Changes to an antibody Fv against DegU

The target, bacterial transcriptional regulatory protein DegU (residues unprefixed): MEKLPQKPPEELILTGLVDTLELLVAQAQAYERALPLDNYPARAAVAMLGELARQALSEARDVAARVTPSTPAAHPFSPREYQVLTLVAQGLTNREIAYRLGISDRTVQFHINMIFNKTGAQSRTEAVAMALSRRWLEVET

The starting Fv (heavy chain H:, light chain L:, each numbered sequentially): VH: QVQLVQSGAEVKKPGASVKVSCKASGYGSTMILIHWVRQAPGQGLEWMGYIFADDGDIKYNEKFKGKATMTSDTSASTAYMELSSLRSDDTAVYYCARFDLDEGSGMDYWGQGTTVTVSS VL: DIVMTQSPSTLSASVGDRVTITCKASQSVDDWLAWYQQKPGKAPKLLISDADTLQSGVPSRFSGSGSGTEFTLTISSLQPDDFATYFCQQLKKVPFTFGQGTKLEIK

Predicted complex (target, then binder):
Amino acid sequence: MEKLPQKPPEELILTGLVDTLELLVAQAQAYERALPLDNYPARAAVAMLGELARQALSEARDVAARVTPSTPAAHPFSPREYQVLTLVAQGLTNREIAYRLGISDRTVQFHINMIFNKTGAQSRTEAVAMALSRRWLEVET
Amino acid sequence: QVQLVQSGAEVKKPGASVKVSCKASGYGSTMILIHWVRQAPGQGLEWMGYIFADDGDIKYNEKFKGKATMTSDTSASTAYMELSSLRSDDTAVYYCARFDLDEGSGMDYWGQGTTVTVSS
Amino acid sequence: DIVMTQSPSTLSASVGDRVTITCKASQSVDDWLAWYQQKPGKAPKLLISDADTLQSGVPSRFSGSGSGTEFTLTISSLQPDDFATYFCQQLKKVPFTFGQGTKLEIK
Repeated sequence: MEKLPQKPPEELILTGLVDTLELLVAQAQAYERALPLDNYPARAAVAMLGELARQALSEARDVAARVTPSTPAAHPFSPREYQVLTLVAQGLTNREIAYRLGISDRTVQFHINMIFNKTGAQSRTEAVAMALSRRWLEVET
Repeated sequence: QVQLVQSGAEVKKPGASVKVSCKASGYGSTMILIHWVRQAPGQGLEWMGYIFADDGDIKYNEKFKGKATMTSDTSASTAYMELSSLRSDDTAVYYCARFDLDEGSGMDYWGQGTTVTVSS
Repeated sequence: DIVMTQSPSTLSASVGDRVTITCKASQSVDDWLAWYQQKPGKAPKLLISDADTLQSGVPSRFSGSGSGTEFTLTISSLQPDDFATYFCQQLKKVPFTFGQGTKLEIK
């Protein structure tokens, strides 16, 4: 058994699109918080990009809802918990995850606590190992 | 400023059901984590569960599984909790509260409470 | 479930007193602890988040300390507005349990 089963092409494309758009929205929010209030051109550009990204994300989610078949959850994690766990598995710190997702370190730790609640793990390393062994988390090559 | 406005008081007979609403207003209604807390007359606070409005993640206190059903309508910025098969010991004030993950660990905005009275 | 035990259950004090309320968890909650104030007929109000972080608009006479399993709420000089019931809540592990409450009464 050298290869994992592959998802349908449409599902992979939609998942990738939604993930990319979510990241784009998060980055626009992070820049909006970080830009000086008197940098009007940059703030206007970020606001416009953020609005376009939110509109595109809404449309992508609508399409995904119509196309995605009803399937049982492969894992017990919420979408945000899964994002956090994936980044933990990549070796990112809470601060790096927080920056990537446009949220606070504290919010990252909250999601990690919920992952521990759901897995019974007592450490980040244990949580990742359990998720990989149960095939809740997949490593792409 | 975020505000949570709950539906009005309800008087119900045993066996009925009730649906309490909690509407959030103000900026930042995305990524809302709404908790439900009950307080029986003269008693302390009891955590019932939470719902993430943006992805539908729900956790119940096991004590209230089967009694409470939490839902949300993201387009209306409203969370709901339905209590089924009401009994007299379900008489309490029911609060919704927002847990803003970006502002620290605590429920910083509370609804005004909804009194549910169950009597024959 | 993590059991949160507050002490004392009732506390009588005079204006100007230093008051300390203790909250003990049955297992570590790190600093995932909040303190609330509740007056009769009102929703609870968040005073302290993250065990020791004072919320905006809360008077500086309130302070929180502790980590792990033992936590304290201190009111350095009690004011008439402070007579209320106080609750701790852990936010580490579902269910997010409250302490049973401490009623602070005027002497």

All structures and binding outcomes here were computed, not measured.

1. The first mutant was L:Trp32→Asp/L:Lys92→Tyr. The tryptophan had rested against Arg106, Gln109 and Phe110, while the lysine touched Asn113 and made a backbone hydrogen bond to Asn117. The predicted binding outlook was strongly negative. No reliable pose emerged, so the loss of the broad indole surface was only a plausible cause.

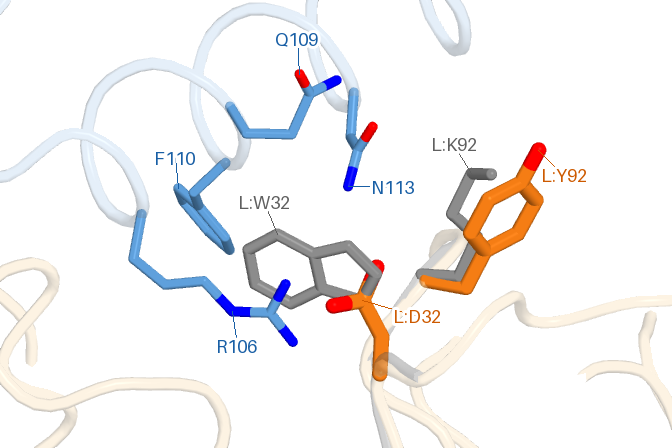
L:Trp32→Asp/L:Lys92→Tyr overlaid on the parent's pose near Arg106, Gln109, Phe110 and Asn113, with old side chains gray, new ones orange and target residues blue. Only one of the repeated predictions is pictured each time, with dashes for its possible hydrogen bonds; only those that persist from model to model count as bonds in the text.

2. H:Asp102→Gln/L:Trp32→Thr/L:Val94→Leu replaced the same tryptophan, an aspartate hydrogen-bonded to Thr107 and the Ser104 backbone, and a valine whose backbone bonded to Asn117. Introducing these changes sharply decreased predicted affinity. Again the complex could not be placed with confidence, and no single change could be blamed.

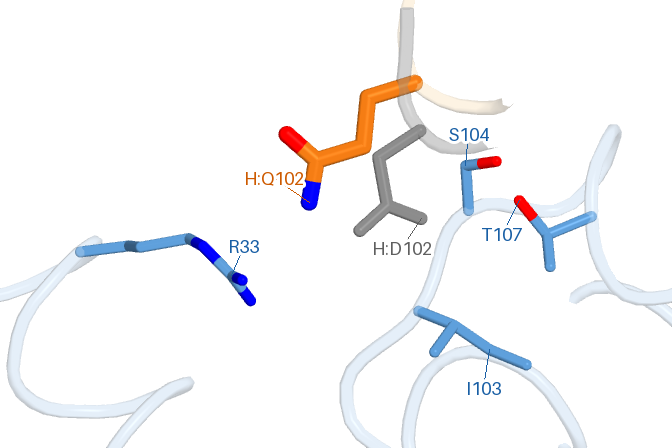
H:Asp102→Gln overlaid on the parent's pose near Ile103, Ser104 and Thr107.

3. H:Phe99→Gln/H:Leu101→Gln altered two CDR-H3 residues lying against Phe110; the leucine also touched Thr107 and bonded through its backbone to Ser104. According to the model, the pair likely diminished binding. H:Gln99 only grazed Phe110, and H:Gln101 kept the packing but lost the hydrogen bond. Two polar amides probably made a poorer cover for the aromatic ring.

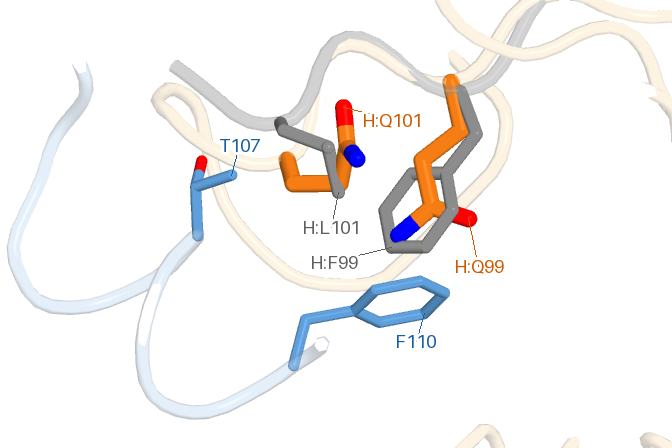
H:Phe99→Gln/H:Leu101→Gln beside Thr107 and Phe110, with the parent overlaid on the new pose.

4. L:Lys92→Leu/L:Val94→Leu changed the CDR-L3 residues facing Asn113 and Asn117. This sequence was predicted to bind more tightly and became the parent. Both backbone bonds to Asn117 survived, L:Leu92 still met Asn113, and L:Leu94 now nestled against Met114 and Asn117. The longer hydrophobic side chain may have filled space that valine could not, although neither change was tested alone.

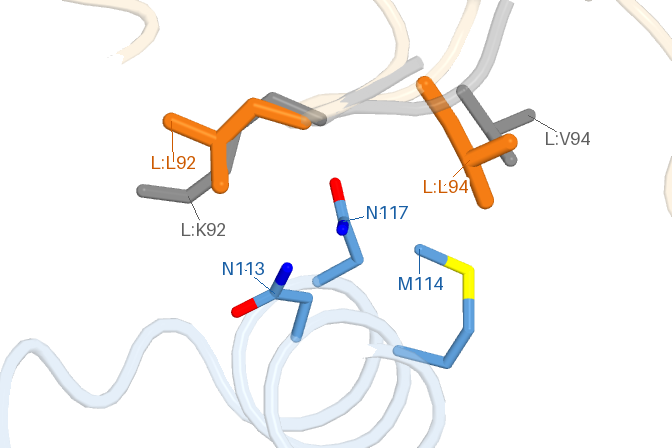
L:Lys92→Leu/L:Val94→Leu with Asn113, Met114 and Asn117.

5. H:Asp102→Ser/L:Asp31→Tyr removed two carboxylates. In the parent, H:Asp102 made a backbone bond to Thr107, and L:Asp31 held Arg106 by a salt bridge and a backbone bond. The computed result was a large loss of binding. The serine only brushed Ser104 and Thr107, and the tyrosine leaned on Arg106 without either polar link. Packing apparently could not replace those interactions.

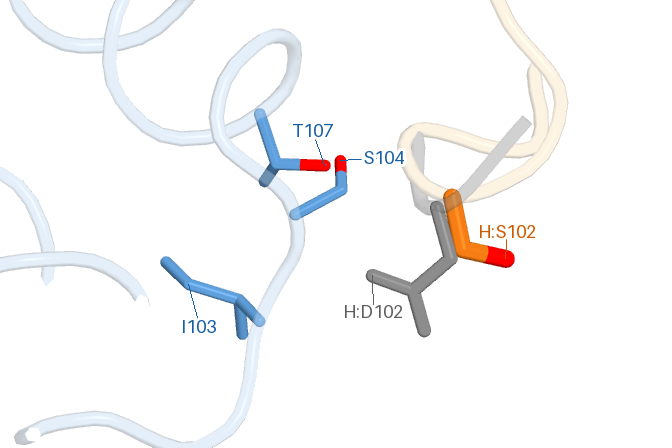
H:Asp102→Ser with Ile103, Ser104 and Thr107.

6. Next came H:Phe52→Met/H:Gly104→Ile/L:Asp31→Tyr. The CDR-H2 phenylalanine had touched Phe110 and His111, the glycine had no stable contact, and the aspartate paired with Arg106. The modelled outlook for binding was negative. H:Met52 met Ser78, H:Ile104 reached Phe110, and L:Tyr31 scarcely touched Arg106. Nearby, H:Asp102 gained Ile103 and a salt bridge to Arg80, but H:Leu101 lost its packing against Thr107 and Phe110. That loss and the broken Arg106 pairing may have outweighed the gains.

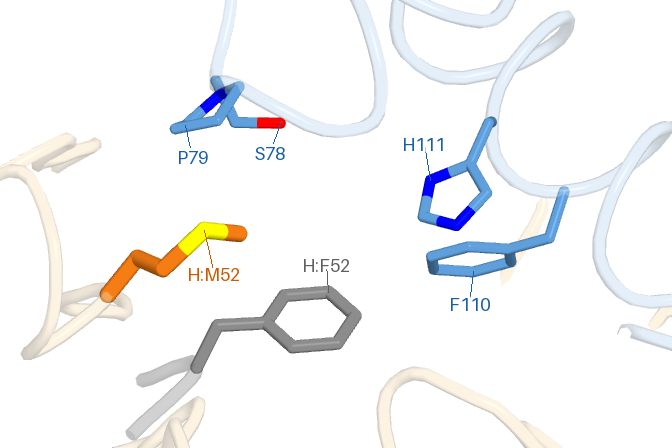
H:Phe52→Met with Ser78, Pro79, Phe110 and His111.

7. H:Ile34→Met/H:Phe52→Asp changed a CDR-H1 residue with no lasting target contact, along with the ring beside Phe110 and His111. Introducing the pair increased predicted affinity, and it was carried forward. Neither new residue engaged the target steadily, and H:Asp57 lost its salt bridge to Lys118, so the contacts did not explain the gain.

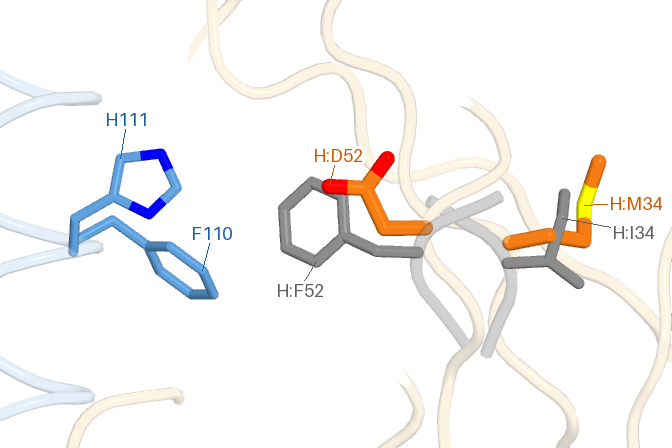
H:Ile34→Met/H:Phe52→Asp with Phe110 and His111.

8. In H:Met31→Glu/H:Phe99→Met/L:Lys93→Arg, the old methionine had skimmed Arg80, Ile103 and His111, the phenylalanine lay on Phe110, and the lysine grazed Asn117. By the model's account, the changes likely enhanced binding, and this mutant became the parent. H:Glu31 formed a salt bridge with Arg80, hydrogen-bonded to His111 and fitted against Ile103 and Thr107. The other two kept their predecessors' contacts, while H:Ser105 lost a hydrogen bond to Arg106. An acid complementing Arg80 and His111 was an attractive explanation, but its contribution was not isolated.

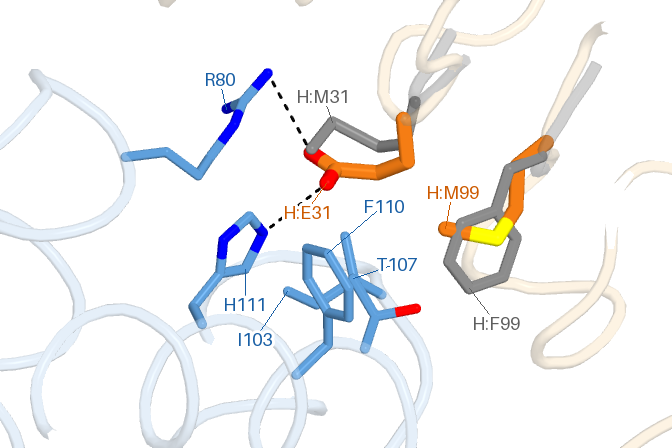
H:Met31→Glu/H:Phe99→Met with Arg80, Ile103, Thr107, Phe110 and His111.

9. H:Thr30→Asp/L:Trp32→Tyr replaced a threonine just within reach of Arg80 and the tryptophan spanning Arg106, Gln109 and Phe110. This sequence was predicted to bind far more loosely than the parent. H:Asp30 found no steady partner. L:Tyr32 kept Arg106 and hydrogen-bonded to Asn113 but left Gln109 and Phe110, while L:Asp31 lost its backbone bond to Arg106. The smaller ring probably could not cover the same stretch of helix.

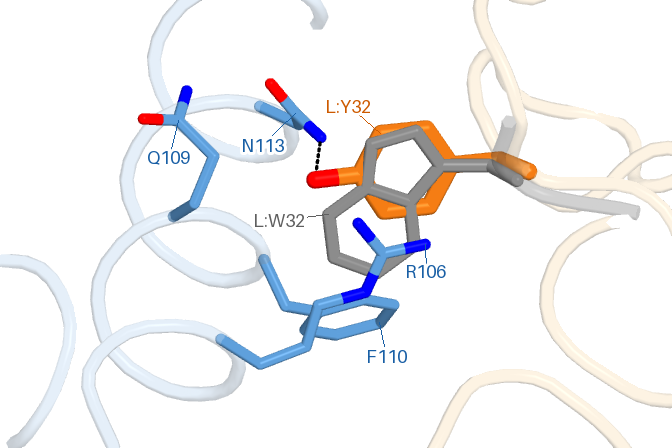
L:Trp32→Tyr with Arg106, Gln109, Phe110 and Asn113.

10. L:Asp31→Tyr/L:Leu91→Val changed the CDR-L1 partner of Arg106 and a leucine lightly touching Phe110. Computed binding showed a loss relative to the parent. L:Tyr31 merely grazed Gln109, the valine stayed marginal, and H:Met99 came away from Phe110. As in the earlier L:Tyr31 mutants, the missing salt bridge was a likely contributor.

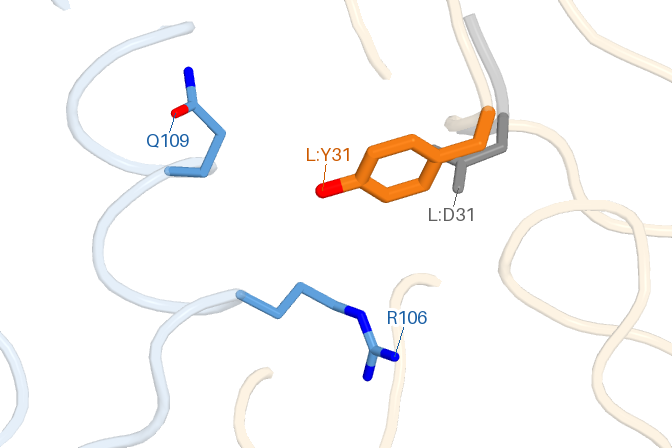
L:Asp31→Tyr with Arg106 and Gln109.

11. H:Asp102→Phe/L:Asp31→Tyr/L:Phe96→Tyr involved three loops. H:Asp102 had touched Ile103 and hydrogen-bonded to Ser104 and Thr107, L:Asp31 held Arg106, and L:Phe96 sat against Phe110 and Met114. The predicted outlook for binding was strongly negative. Without a trustworthy pose, I could only suspect that bulky rings were poor substitutes for the two polar anchors.

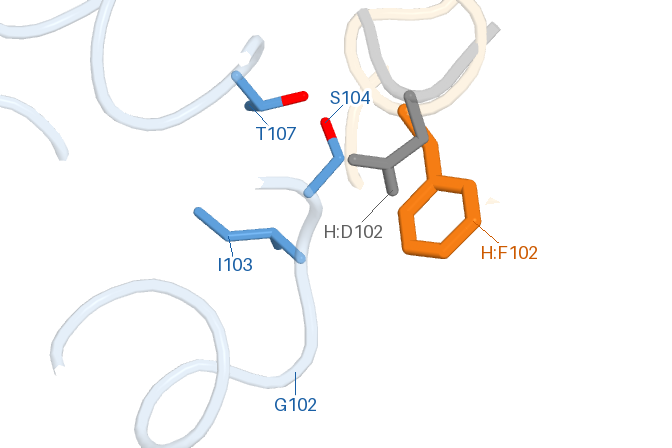
H:Asp102→Phe overlaid on the parent's pose near Ile103, Ser104 and Thr107.

12. H:Asp54→Glu/L:Trp32→Gln lengthened an acid with no stable contact and replaced the indole over Arg106, Gln109 and Phe110. Introducing the pair greatly decreased predicted affinity. Neither new residue held the target, and H:Asp102 and L:Asp31 both lost hydrogen bonds. This suggested that the tryptophan also helped seat the surrounding loops.

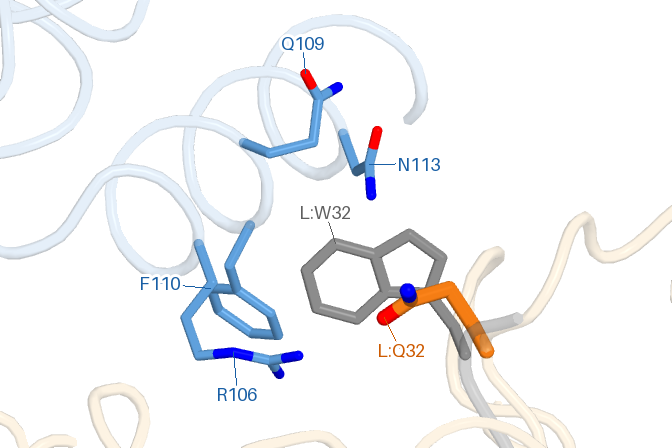
L:Trp32→Gln with Arg106, Gln109, Phe110 and Asn113.

13. In H:Lys59→Leu/H:Leu101→Phe, the lysine had paired with Glu81 while close to the like-charged Lys118, and the leucine lay against Thr107 and Phe110. The model indicated little or no effect on binding, so the parent was kept. H:Phe101 preserved the leucine's contacts, H:Leu59 touched Lys118, and H:Asp57 regained its Lys118 salt bridge. These gains may have been offset by losing the Glu81 pairing and some H:Asp102 contacts.

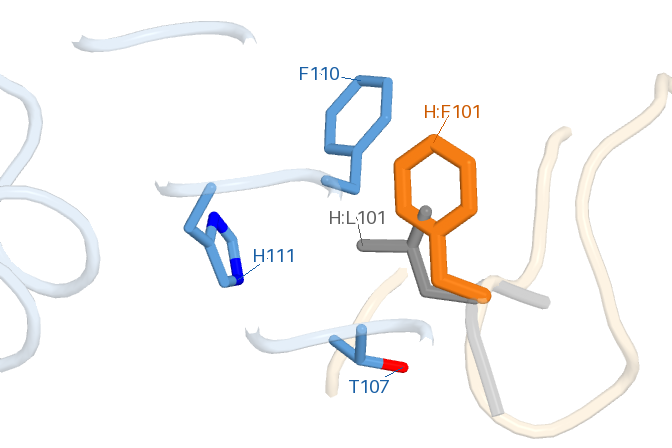
H:Leu101→Phe with Thr107, Phe110 and His111.

14. H:Met99→Gln/L:Asp52→Thr/L:Arg93→Lys replaced a methionine on Phe110, an aspartate without a steady partner and an arginine grazing Asn117. This sequence was predicted to bind about as tightly as the parent, which was retained. H:Gln99 lost Phe110, the other two remained peripheral, and L:Trp32 picked up Asn113. The tolerance of H:Gln99 hinted that mutant 3 had suffered more from H:Leu101→Gln, though the backgrounds differed.

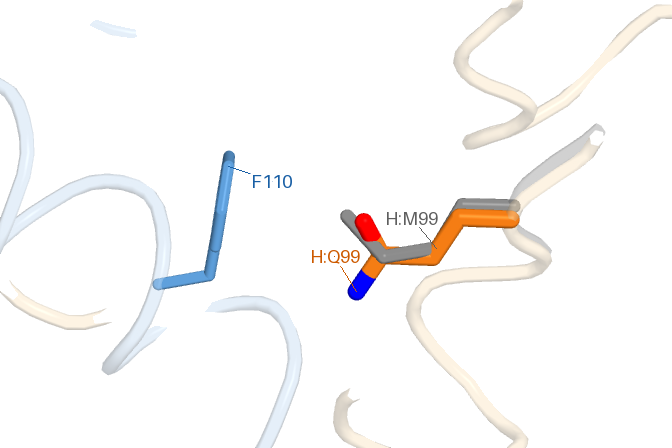
H:Met99→Gln with Phe110.

The best design was mutant 8, predicted to bind far better than the start, with a confidently modelled interface. It carried H:Met31→Glu/H:Ile34→Met/H:Phe52→Asp/H:Phe99→Met and L:Lys92→Leu/L:Lys93→Arg/L:Val94→Leu.

Its sequence: VH: QVQLVQSGAEVKKPGASVKVSCKASGYGSTEILMHWVRQAPGQGLEWMGYIDADDGDIKYNEKFKGKATMTSDTSASTAYMELSSLRSDDTAVYYCARMDLDEGSGMDYWGQGTTVTVSS VL: DIVMTQSPSTLSASVGDRVTITCKASQSVDDWLAWYQQKPGKAPKLLISDADTLQSGVPSRFSGSGSGTEFTLTISSLQPDDFATYFCQQLLRLPFTFGQGTKLEIK

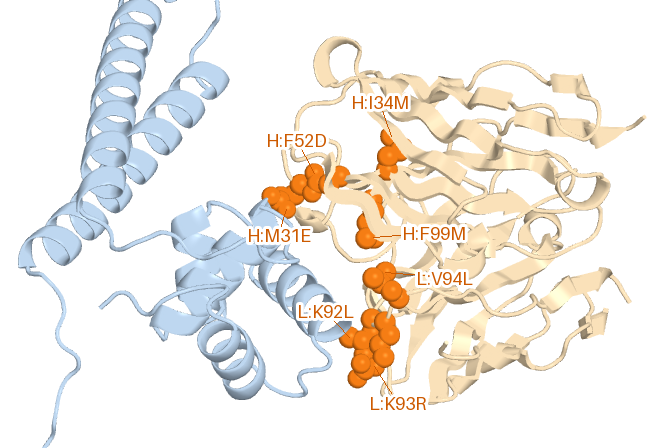
The final complex, with DegU pale blue, the Fv pale orange and side chains that differ from the start as orange spheres.

The predictions favored a hydrophobic cover over Phe110 and Met114, bordered by acids. The cover drew on tryptophan at L:32, leucine at L:94, phenylalanine at L:96 and leucine or phenylalanine at H:101, with the CDR-L3 backbone bonding to Asn117. Around it, L:Asp31 and L:Asp50 paired with Arg106, H:Glu31 met Arg80 and His111, and H:Asp102 hydrogen-bonded to Ser104 and Thr107. Neither H:52 nor H:99 needed an aromatic ring. The predictions argued against replacing L:Trp32, putting tyrosine at L:31 or giving up H:Asp102: every mutant that did so fared worse, although each also carried other changes.